Side-chain replacements in a nanobody against a bacterial histidine phosphatase

The target is a bacterial histidine phosphatase family protein: MLTYKIHILRHGLTQANLEGRYIGRSDPPLCEQGRAQIRELVAECEYPSVQHVYTSPLLRARQTAEMIYPSQEQEAVDKLRELDFGDFEGRTAAQLEHDEAFRAWIAAPPSARTPNGESGTDLLGRAVEALAYIFAQMMEQRMTDVAVVTHGTLIMNLLAAMGLPQRGLLRWNTQPGAGYTLLLTPQMWMRDRKFEVYGQIPFRCM

The starting nanobody, numbered sequentially like the target, is: QVQLQESGGGLVQPGGSLRLSCAASGTSFALLDMGWYRQAPGKERELVASINRNWATKYAESVEGRFTISRDNVKNTLYLQMNSLKPEDTAMYYCRDEVFGSWGQGTQVTVSS

Computed backbone of the complex, before any changes:
């Protein structure tokens, strides 16, 4: 029985991230600081070798994948998009400080919906579907290692729900350009819809 | 409301180093934008460094290259590594939650020969 590795990564920084703005459906590119940070990680650290690269269709994820895996063609998977932050898109926490919906959303369980956006439950549902698709492709095409370049909120929700060891959502908060190796077997997936969080990436940083 | 507690201050010689810590409780630390501020006697409180929830950092020009802000979202702790300390760095240092505006009680840093 083969063991399968999905190397899931958060995209690099955009200008909106530098400014502390919520971005989900918005499609900004990596900023120069974000590009510089990814270049430094690639130069000083090791990313796992992969047979295929899946990305969120959003530009920041595709640009990150191009920088980390420049020799690999990318397959965009629509369900790997970031949480739609709805009415909070483009705004900072400071701008929302007195917004009643924002204060409620921050205090609520992770499943809470943003106004005119997605809930954590909506996000988790489509993230699981994306992972199922990727894992099925890996088994069908006998790929043991693939990369998935996606977003912080998606990674947190997916790992909190399906990852072993089990940890709270916010414990899976992930730095830009970083992520985790997920270890899957057909038995764990079919029986429990679970995977092991095997290690952090990148690794062996100087 | 988040509760913030600073530690790690003290007396140090010029050129020395200190590492400040700020322990956070009462809310989800990983969602907060955080900052270190300082206030010298007779002066207004000023931003020293900030780090947002995406690990984006900013530094006052007076400390850039010498101070490093970081966060550990597992331990719910904000850090300030202060190297090459100068007498001008003498101040009470405060951590702040930039989302809701909560302040810690402060920790004194004194740099003297």
């Amino acid at each position: 029985m083969l063991t399968y590795k999905i190397h899931i990564l958060r995209h690099g920084l955009t200008q909106a991230n530098l400014e502390g703005r919520y971005i989900g459906r918005s499609d900004p590119p990596l900023c120069e600081q974000g590009r510089a940070q990814i270049r430094e990680l690639v130069a000083e650290c090791e990313y796992p070798s992969v047979q295929h690269v899946y990305t969120s269709p959003l530009l920041r994820a595709r640009q990150t994948a191009e920088m980390i895996y420049p020799s690999q063609e990318q397959e965009a998977v629509d369900k790997l998009r970031e949480l739609d932050f709805g009415d909070f898109e483009g705004r900072t926490a400071a701008q929302l400080e007195h917004d009643e919906a924002f204060r409620a959303w921050i205090a609520a369980p992770p499943s809470a919906r943003t106004p005119n956006g997605e809930s954590g439950t909506d996000l988790l549902g489509r993230a699981v579907e994306a992972l199922a698709y990727i894992f099925a492709q890996m088994m069908e095409q006998r790929m043991t290692d693939v990369a998935v370049v996606t977003h912080g909120t998606l990674i947190m929700n997916l790992l909190a729900a399906m990852g072993l060891p089990q940890r709270g959502l916010l414990r899976w908060n992930t730095q830009p350009g970083a992520g985790y190796t997920l270890l899957l077997t057909p038995q764990m997936w079919m029986r429990d819809r679970k995977f092991e969080v095997y290690g952090q990436i990148p690794f062996r940083c100087m | 409301q988040v509760q913030l507690q600073e530690s790690g201050g003290g007396l140090v010689q010029p050129g020395g180093s200190l590492r400040l810590s700020c322990a956070a409780s009462g809310t989800s630390f990983a969602l907060l934008d955080m900052g270190w501020y300082r206030q010298a006697p007779g002066k207004e409180r000023e931003l020293v460094a900030s780090i947002n929830r995406n690990w984006a950092t900013k530094y006052a020009e007076s400390v850039e290259g010498r101070f490093t802000i970081s966060r550990d979202n597992v331990k719910n702790t904000l850090y300030l590594q202060m190297n090459s300390l100068k007498p001008e760095d003498t101040a009470m240092y405060y951590c702040r939650d930039e989302v809701f505006g909560s302040w810690g009680q402060g920790t004194q840093v004194t740099v003297s020969s």

Every structure and outcome here is a prediction, and none rests on a binding measurement.

The first step makes Arg53Met and Trp55Tyr in the nanobody's CDR2. Arg53 hydrogen-bonds to the backbone of target Gly20 and lies against Tyr22, while Trp55 covers the target loop from Asn173 to Pro176. The variant is predicted to bind worse and is dropped. It has no reliable pose, but losing a hydrogen-bond donor and shrinking a broad ring could each cost something.

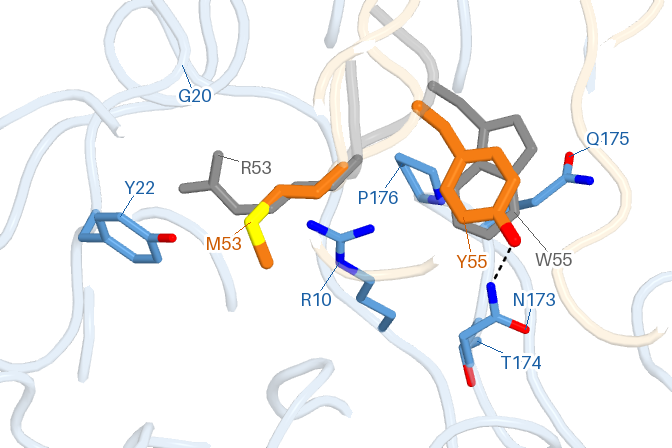
Trp55Tyr and Arg53Met near target Gly20, Tyr22 and Asn173 to Pro176, with old side chains gray, new ones orange and target residues blue. In every panel, a dashed line is a polar contact in that particular model; some don't hold up in repeat predictions, and the text doesn't count them.

The next step pairs Arg53Lys, at that same Gly20 contact, with Asn54Asp. Asn54 hydrogen-bonds to target Arg10 and touches Asn17. This design comes out ahead in the prediction and becomes the parent sequence. Asp54 forms a salt bridge with Arg10 and a hydrogen bond to Asn17. Lys53 keeps only the Tyr22 contact, and the nanobody's Ala30 leaves target Asn173. A carboxylate facing arginine is the likely gain, though the two replacements are not separated.

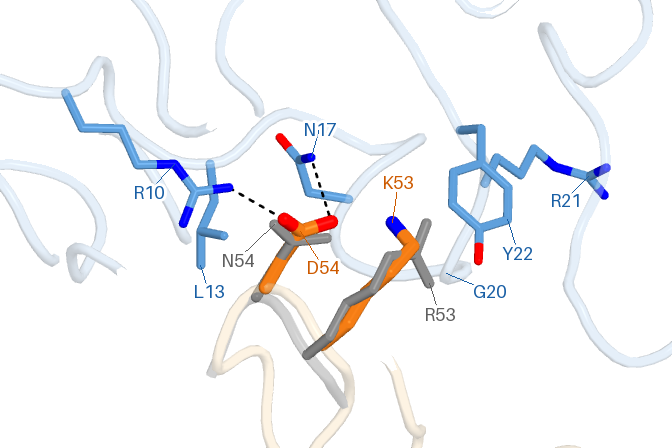
Asn54Asp and Arg53Lys with target Arg10, Asn17, Gly20 and Tyr22.

Leu31Pro, Asn52Asp and Trp55Phe follow. Leu31, in CDR1, now rests on target Ile106, Asn52 hydrogen-bonds to the backbone of Asn17, and Trp55 still spans Asn173 to Pro176. The trio underperforms badly in silico, with no credible placement. Proline may distort CDR1, aspartate lacks the amide that can donate to a backbone carbonyl, and phenylalanine offers less surface than tryptophan.

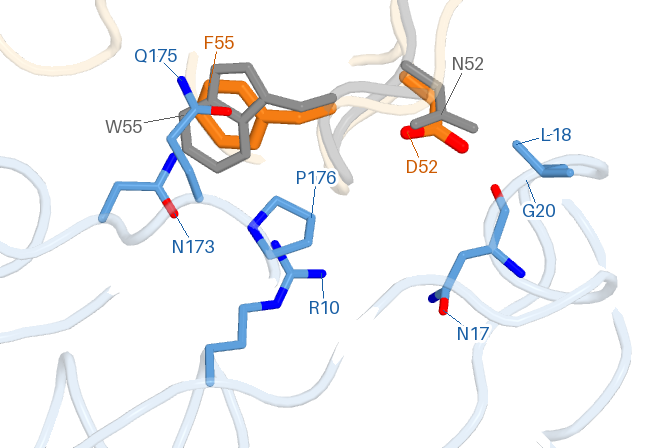
Trp55Phe and Asn52Asp beside target Asn17, Leu18, Asn173, Gln175 and Pro176.

Asp54Tyr, Ala56Thr and Val99Leu alter the partner of target Arg10, a small residue against Leu18, and a CDR3 residue against Ala93. Predicted binding is far worse, and the pose is uncertain. Tyrosine cannot form the salt bridge, and the other two may add bulk where room is limited.

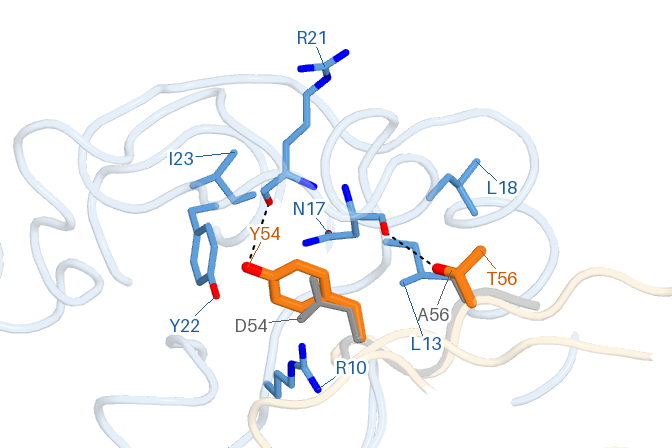
Asp54Tyr and Ala56Thr among target Arg10, Leu13, Asn17 and Leu18.

In the next step, Asn52Leu replaces the amide bonded to the backbone of target Asn17, and Phe100Ser replaces a CDR3 ring lying on Arg103 and Ile106. The pair comes out far behind in the prediction. No dependable complex emerges, so I can only infer that losing the hydrogen bond, the hydrophobic cover on that helix, or both is responsible.

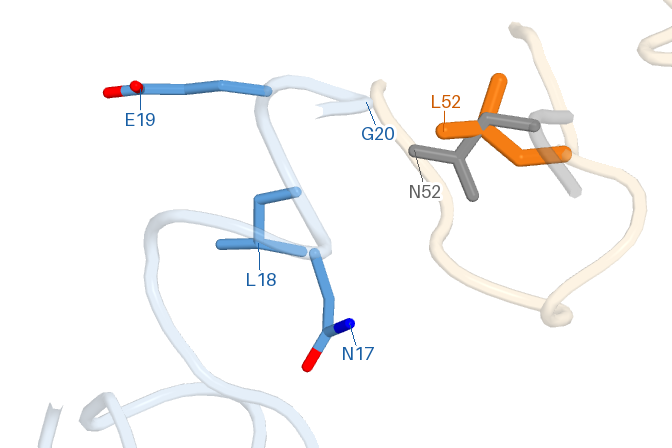
Asn52Leu next to target Asn17, Leu18 and Gly20.

Ala30Leu enlarges a CDR1 residue touching target Leu170, and Asp54Tyr again replaces the aspartate paired with Arg10. The design is predicted to bind much worse and cannot be placed with confidence. Tyr54 has now given this result with different companions, which casts suspicion on it without clearing Leu30.

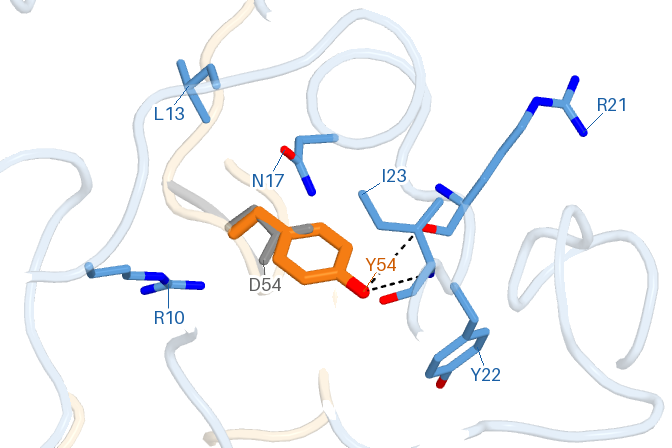
Asp54Tyr facing target Arg10, Leu13 and Asn17.

Then come Leu32His, Val99Thr and Phe100Leu. Leu32, in CDR1, has no lasting contact, Val99 touches target Ala93, and Phe100 lies on Arg103 and Ile106. The combination outperforms the parent sequence in silico and takes its place. Thr99 reaches Phe102 and Ile106 as well as Ala93, Leu100 keeps only Ile106, and His32 makes no steady contact. Elsewhere, Leu31 trades target Ile106 for Met156, Ala30 regains Asn173, and Lys53 bonds to the Gly20 backbone. A smaller residue at 100 may let the loops settle more closely, but the credit belongs to all three replacements together.

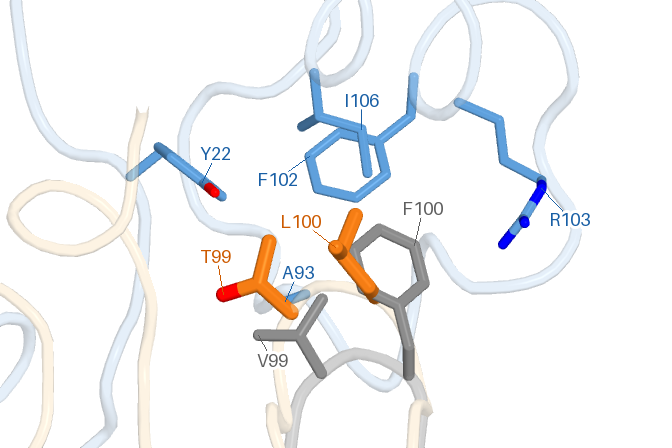
Val99Thr and Phe100Leu with target Ala93, Phe102, Arg103 and Ile106.

Ala30Gly and Lys53Met are tried on this new parent sequence, where Ala30 sits against target Leu170 and Asn173, and Lys53 engages Gly20 and Tyr22. The variant falls far behind in the prediction. Gly30 only grazes Asn173, and Met53 keeps Tyr22 but cannot donate the hydrogen bond. Both losses plausibly count, and glycine may also loosen CDR1.

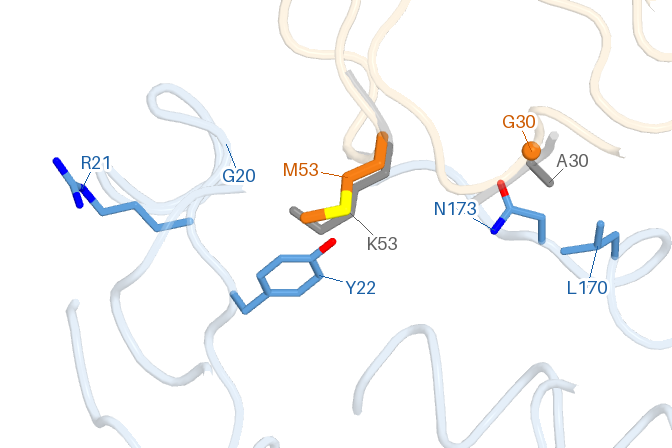
Lys53Met and Ala30Gly near target Gly20, Tyr22, Leu170 and Asn173.

Asp54Asn and Leu100Phe restore two starting residues, in place of the salt-bridge partner of target Arg10 and the leucine on Ile106. The result is predicted to bind far worse. Asn54 still hydrogen-bonds to Arg10, without the charge pairing, and Phe100 recovers Arg103. However, Ala30 loses target Leu170, Leu31 loses Met156, and Trp55 gives up a hydrogen bond to Asn173 while picking up Thr174. The nanobody seems to shift, so a local gain can accompany losses in other loops.

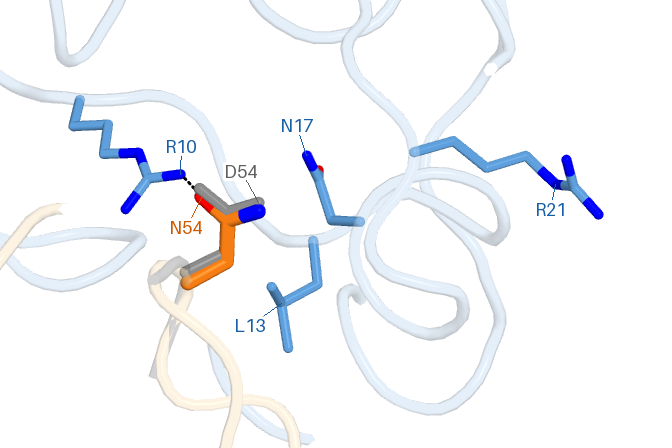
Asp54Asn with target Arg10, Leu13 and Asn17.

The next step combines Asn52Asp, Ala56Val and Leu100Tyr, whose old side chains meet the target's Asn17 backbone, Leu18 and Ile106, respectively. It underperforms by a wide margin in silico and yields no trustworthy pose. A lost donor at 52 and crowding at 56 or 100 are all possible causes.

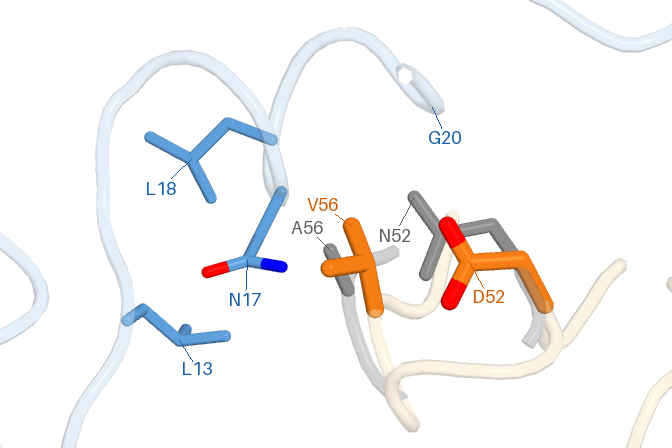
Ala56Val and Asn52Asp beside target Leu13, Asn17 and Leu18.

Ser28Ile and Glu98Ile act at the rim, where Ser28 of CDR1 brushes target Pro110 and Leu170, and Glu98 of CDR3 brushes Ala93. Binding is predicted to be worse. Ile28 only skims Ile106 and Leu170, and Ile98 has no stable partner. The contacts explain little, beyond showing that the added hydrophobic surface finds almost nothing to lie against.

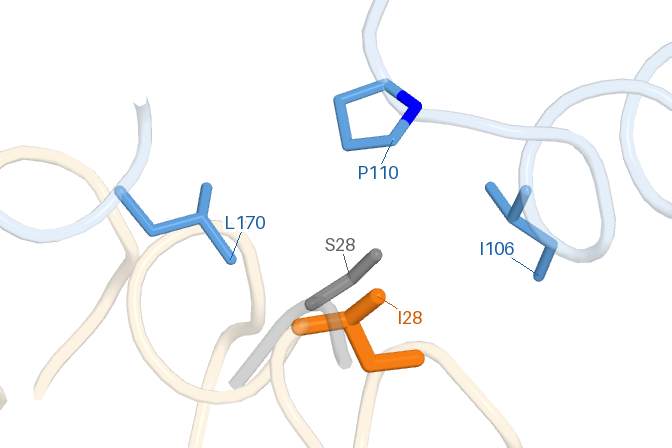
Ser28Ile near target Ile106, Pro110 and Leu170.

Lys53Tyr, Thr99Met and Leu100Trp enlarge three residues. Lys53 engages target Gly20 and Tyr22, Thr99 nestles among Ala93, Phe102 and Ile106, and Leu100 touches Ile106. The design comes out well behind in the prediction, with its position unresolved. Too much bulk against the target helix is a reasonable guess, though Tyr53 could equally be at fault.

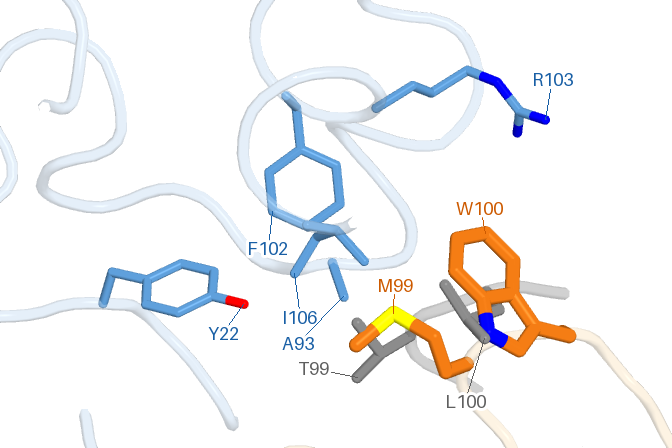
Thr99Met and Leu100Trp with target Ala93, Phe102, Arg103 and Ile106.

Asp54Asn returns, this time with Thr99Val, changing the partner of target Arg10 and the residue among Ala93, Phe102 and Ile106. The pair is predicted to bind worse. Val99 keeps all three contacts and adds a hydrogen bond from its backbone to Arg103. Asn54 hydrogen-bonds to Arg10 and the Asn17 backbone, and Asn52 gains a bond to the Leu18 backbone. Yet the salt bridge is gone, and again Ala30 loses Leu170 and Trp55 exchanges its Asn173 bond for contact with Thr174. Both reversions to Asn54 share these changes, which suggests the charge matters more than extra neutral hydrogen bonds.

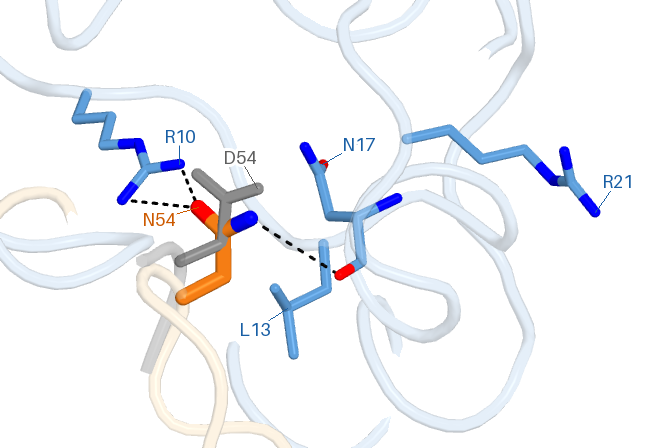
Asp54Asn alongside target Arg10, Asn17 and Arg21.

Thr27Tyr, Leu31Ala and Glu98Lys come next. Thr27, in CDR1, and Glu98 make only glancing contact with target Leu170 and Ala93, respectively, whereas Leu31 sits on Met156 and Leu170. The variant underperforms in silico. Tyr27 and Lys98 find no steady partner, Ala31 hardly reaches Leu170, Ala30 loses Asn173, and Lys53 loses its Gly20 bond. Uncovering the hydrophobic patch is the simplest explanation.

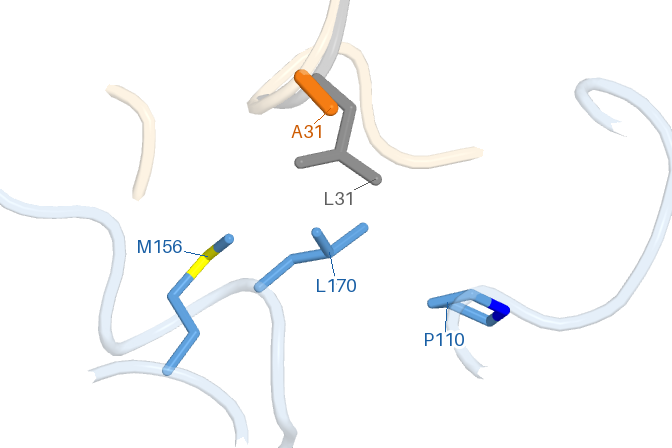
Leu31Ala with target Pro110, Met156 and Leu170.

Asp54Gly removes the side chain that binds target Arg10 and Asn17, while Glu98Asp shortens the one just reaching Ala93. Predicted binding is much worse, and no convincing pose remains. Since position 98 contributes so little contact, the missing salt bridge is the likelier cause.

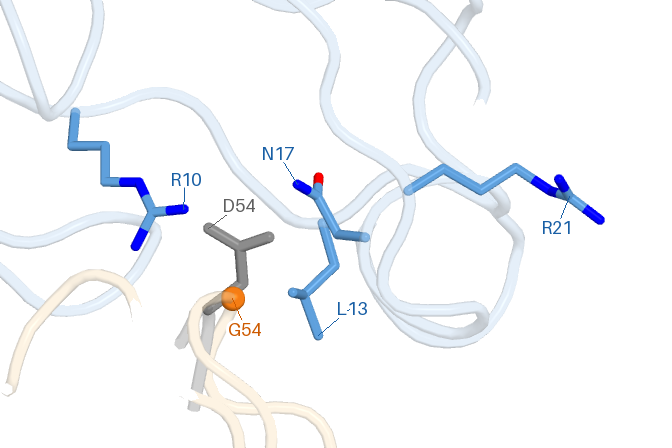
Asp54Gly opposite target Arg10, Leu13 and Asn17.

The best design is therefore the one from the seventh step, carrying Leu32His, Arg53Lys, Asn54Asp, Val99Thr and Phe100Leu. It is predicted to bind far better than the start, with moderate confidence in its interface.

Its sequence is: QVQLQESGGGLVQPGGSLRLSCAASGTSFALHDMGWYRQAPGKERELVASINKDWATKYAESVEGRFTISRDNVKNTLYLQMNSLKPEDTAMYYCRDETLGSWGQGTQVTVSS

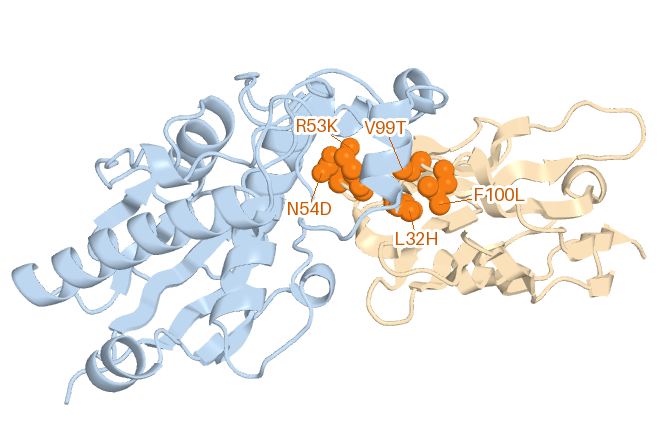
The final complex, with the target pale blue, the nanobody pale orange and the side chains that differ from the start as orange spheres.

The predictions most clearly favor aspartate at nanobody position 54, paired with target Arg10; every design that gives it up falls behind. Around it they favor an amide at 52 for the Asn17 backbone, a long basic residue at 53 for Gly20 and Tyr22, tryptophan at 55 on the Asn173 to Pro176 loop, and alanine at 56 against Leu18. In CDR1, Ala30 and Leu31 supply nonpolar cover for target Leu170 and Met156, while the untested framework residues Asn73 and Val74 meet target Asn173 and Arg171. In CDR3, a compact branched residue at 99 and leucine at 100 suit the surface formed by target Ala93, Phe102 and Ile106. The predictions disfavor removing the CDR2 hydrogen-bond donors, trimming the CDR1 contacts, putting large rings or serine at 100, and adding hydrophobic bulk at the rim. Since no replacement is tested alone, each of these preferences is inferred from combinations.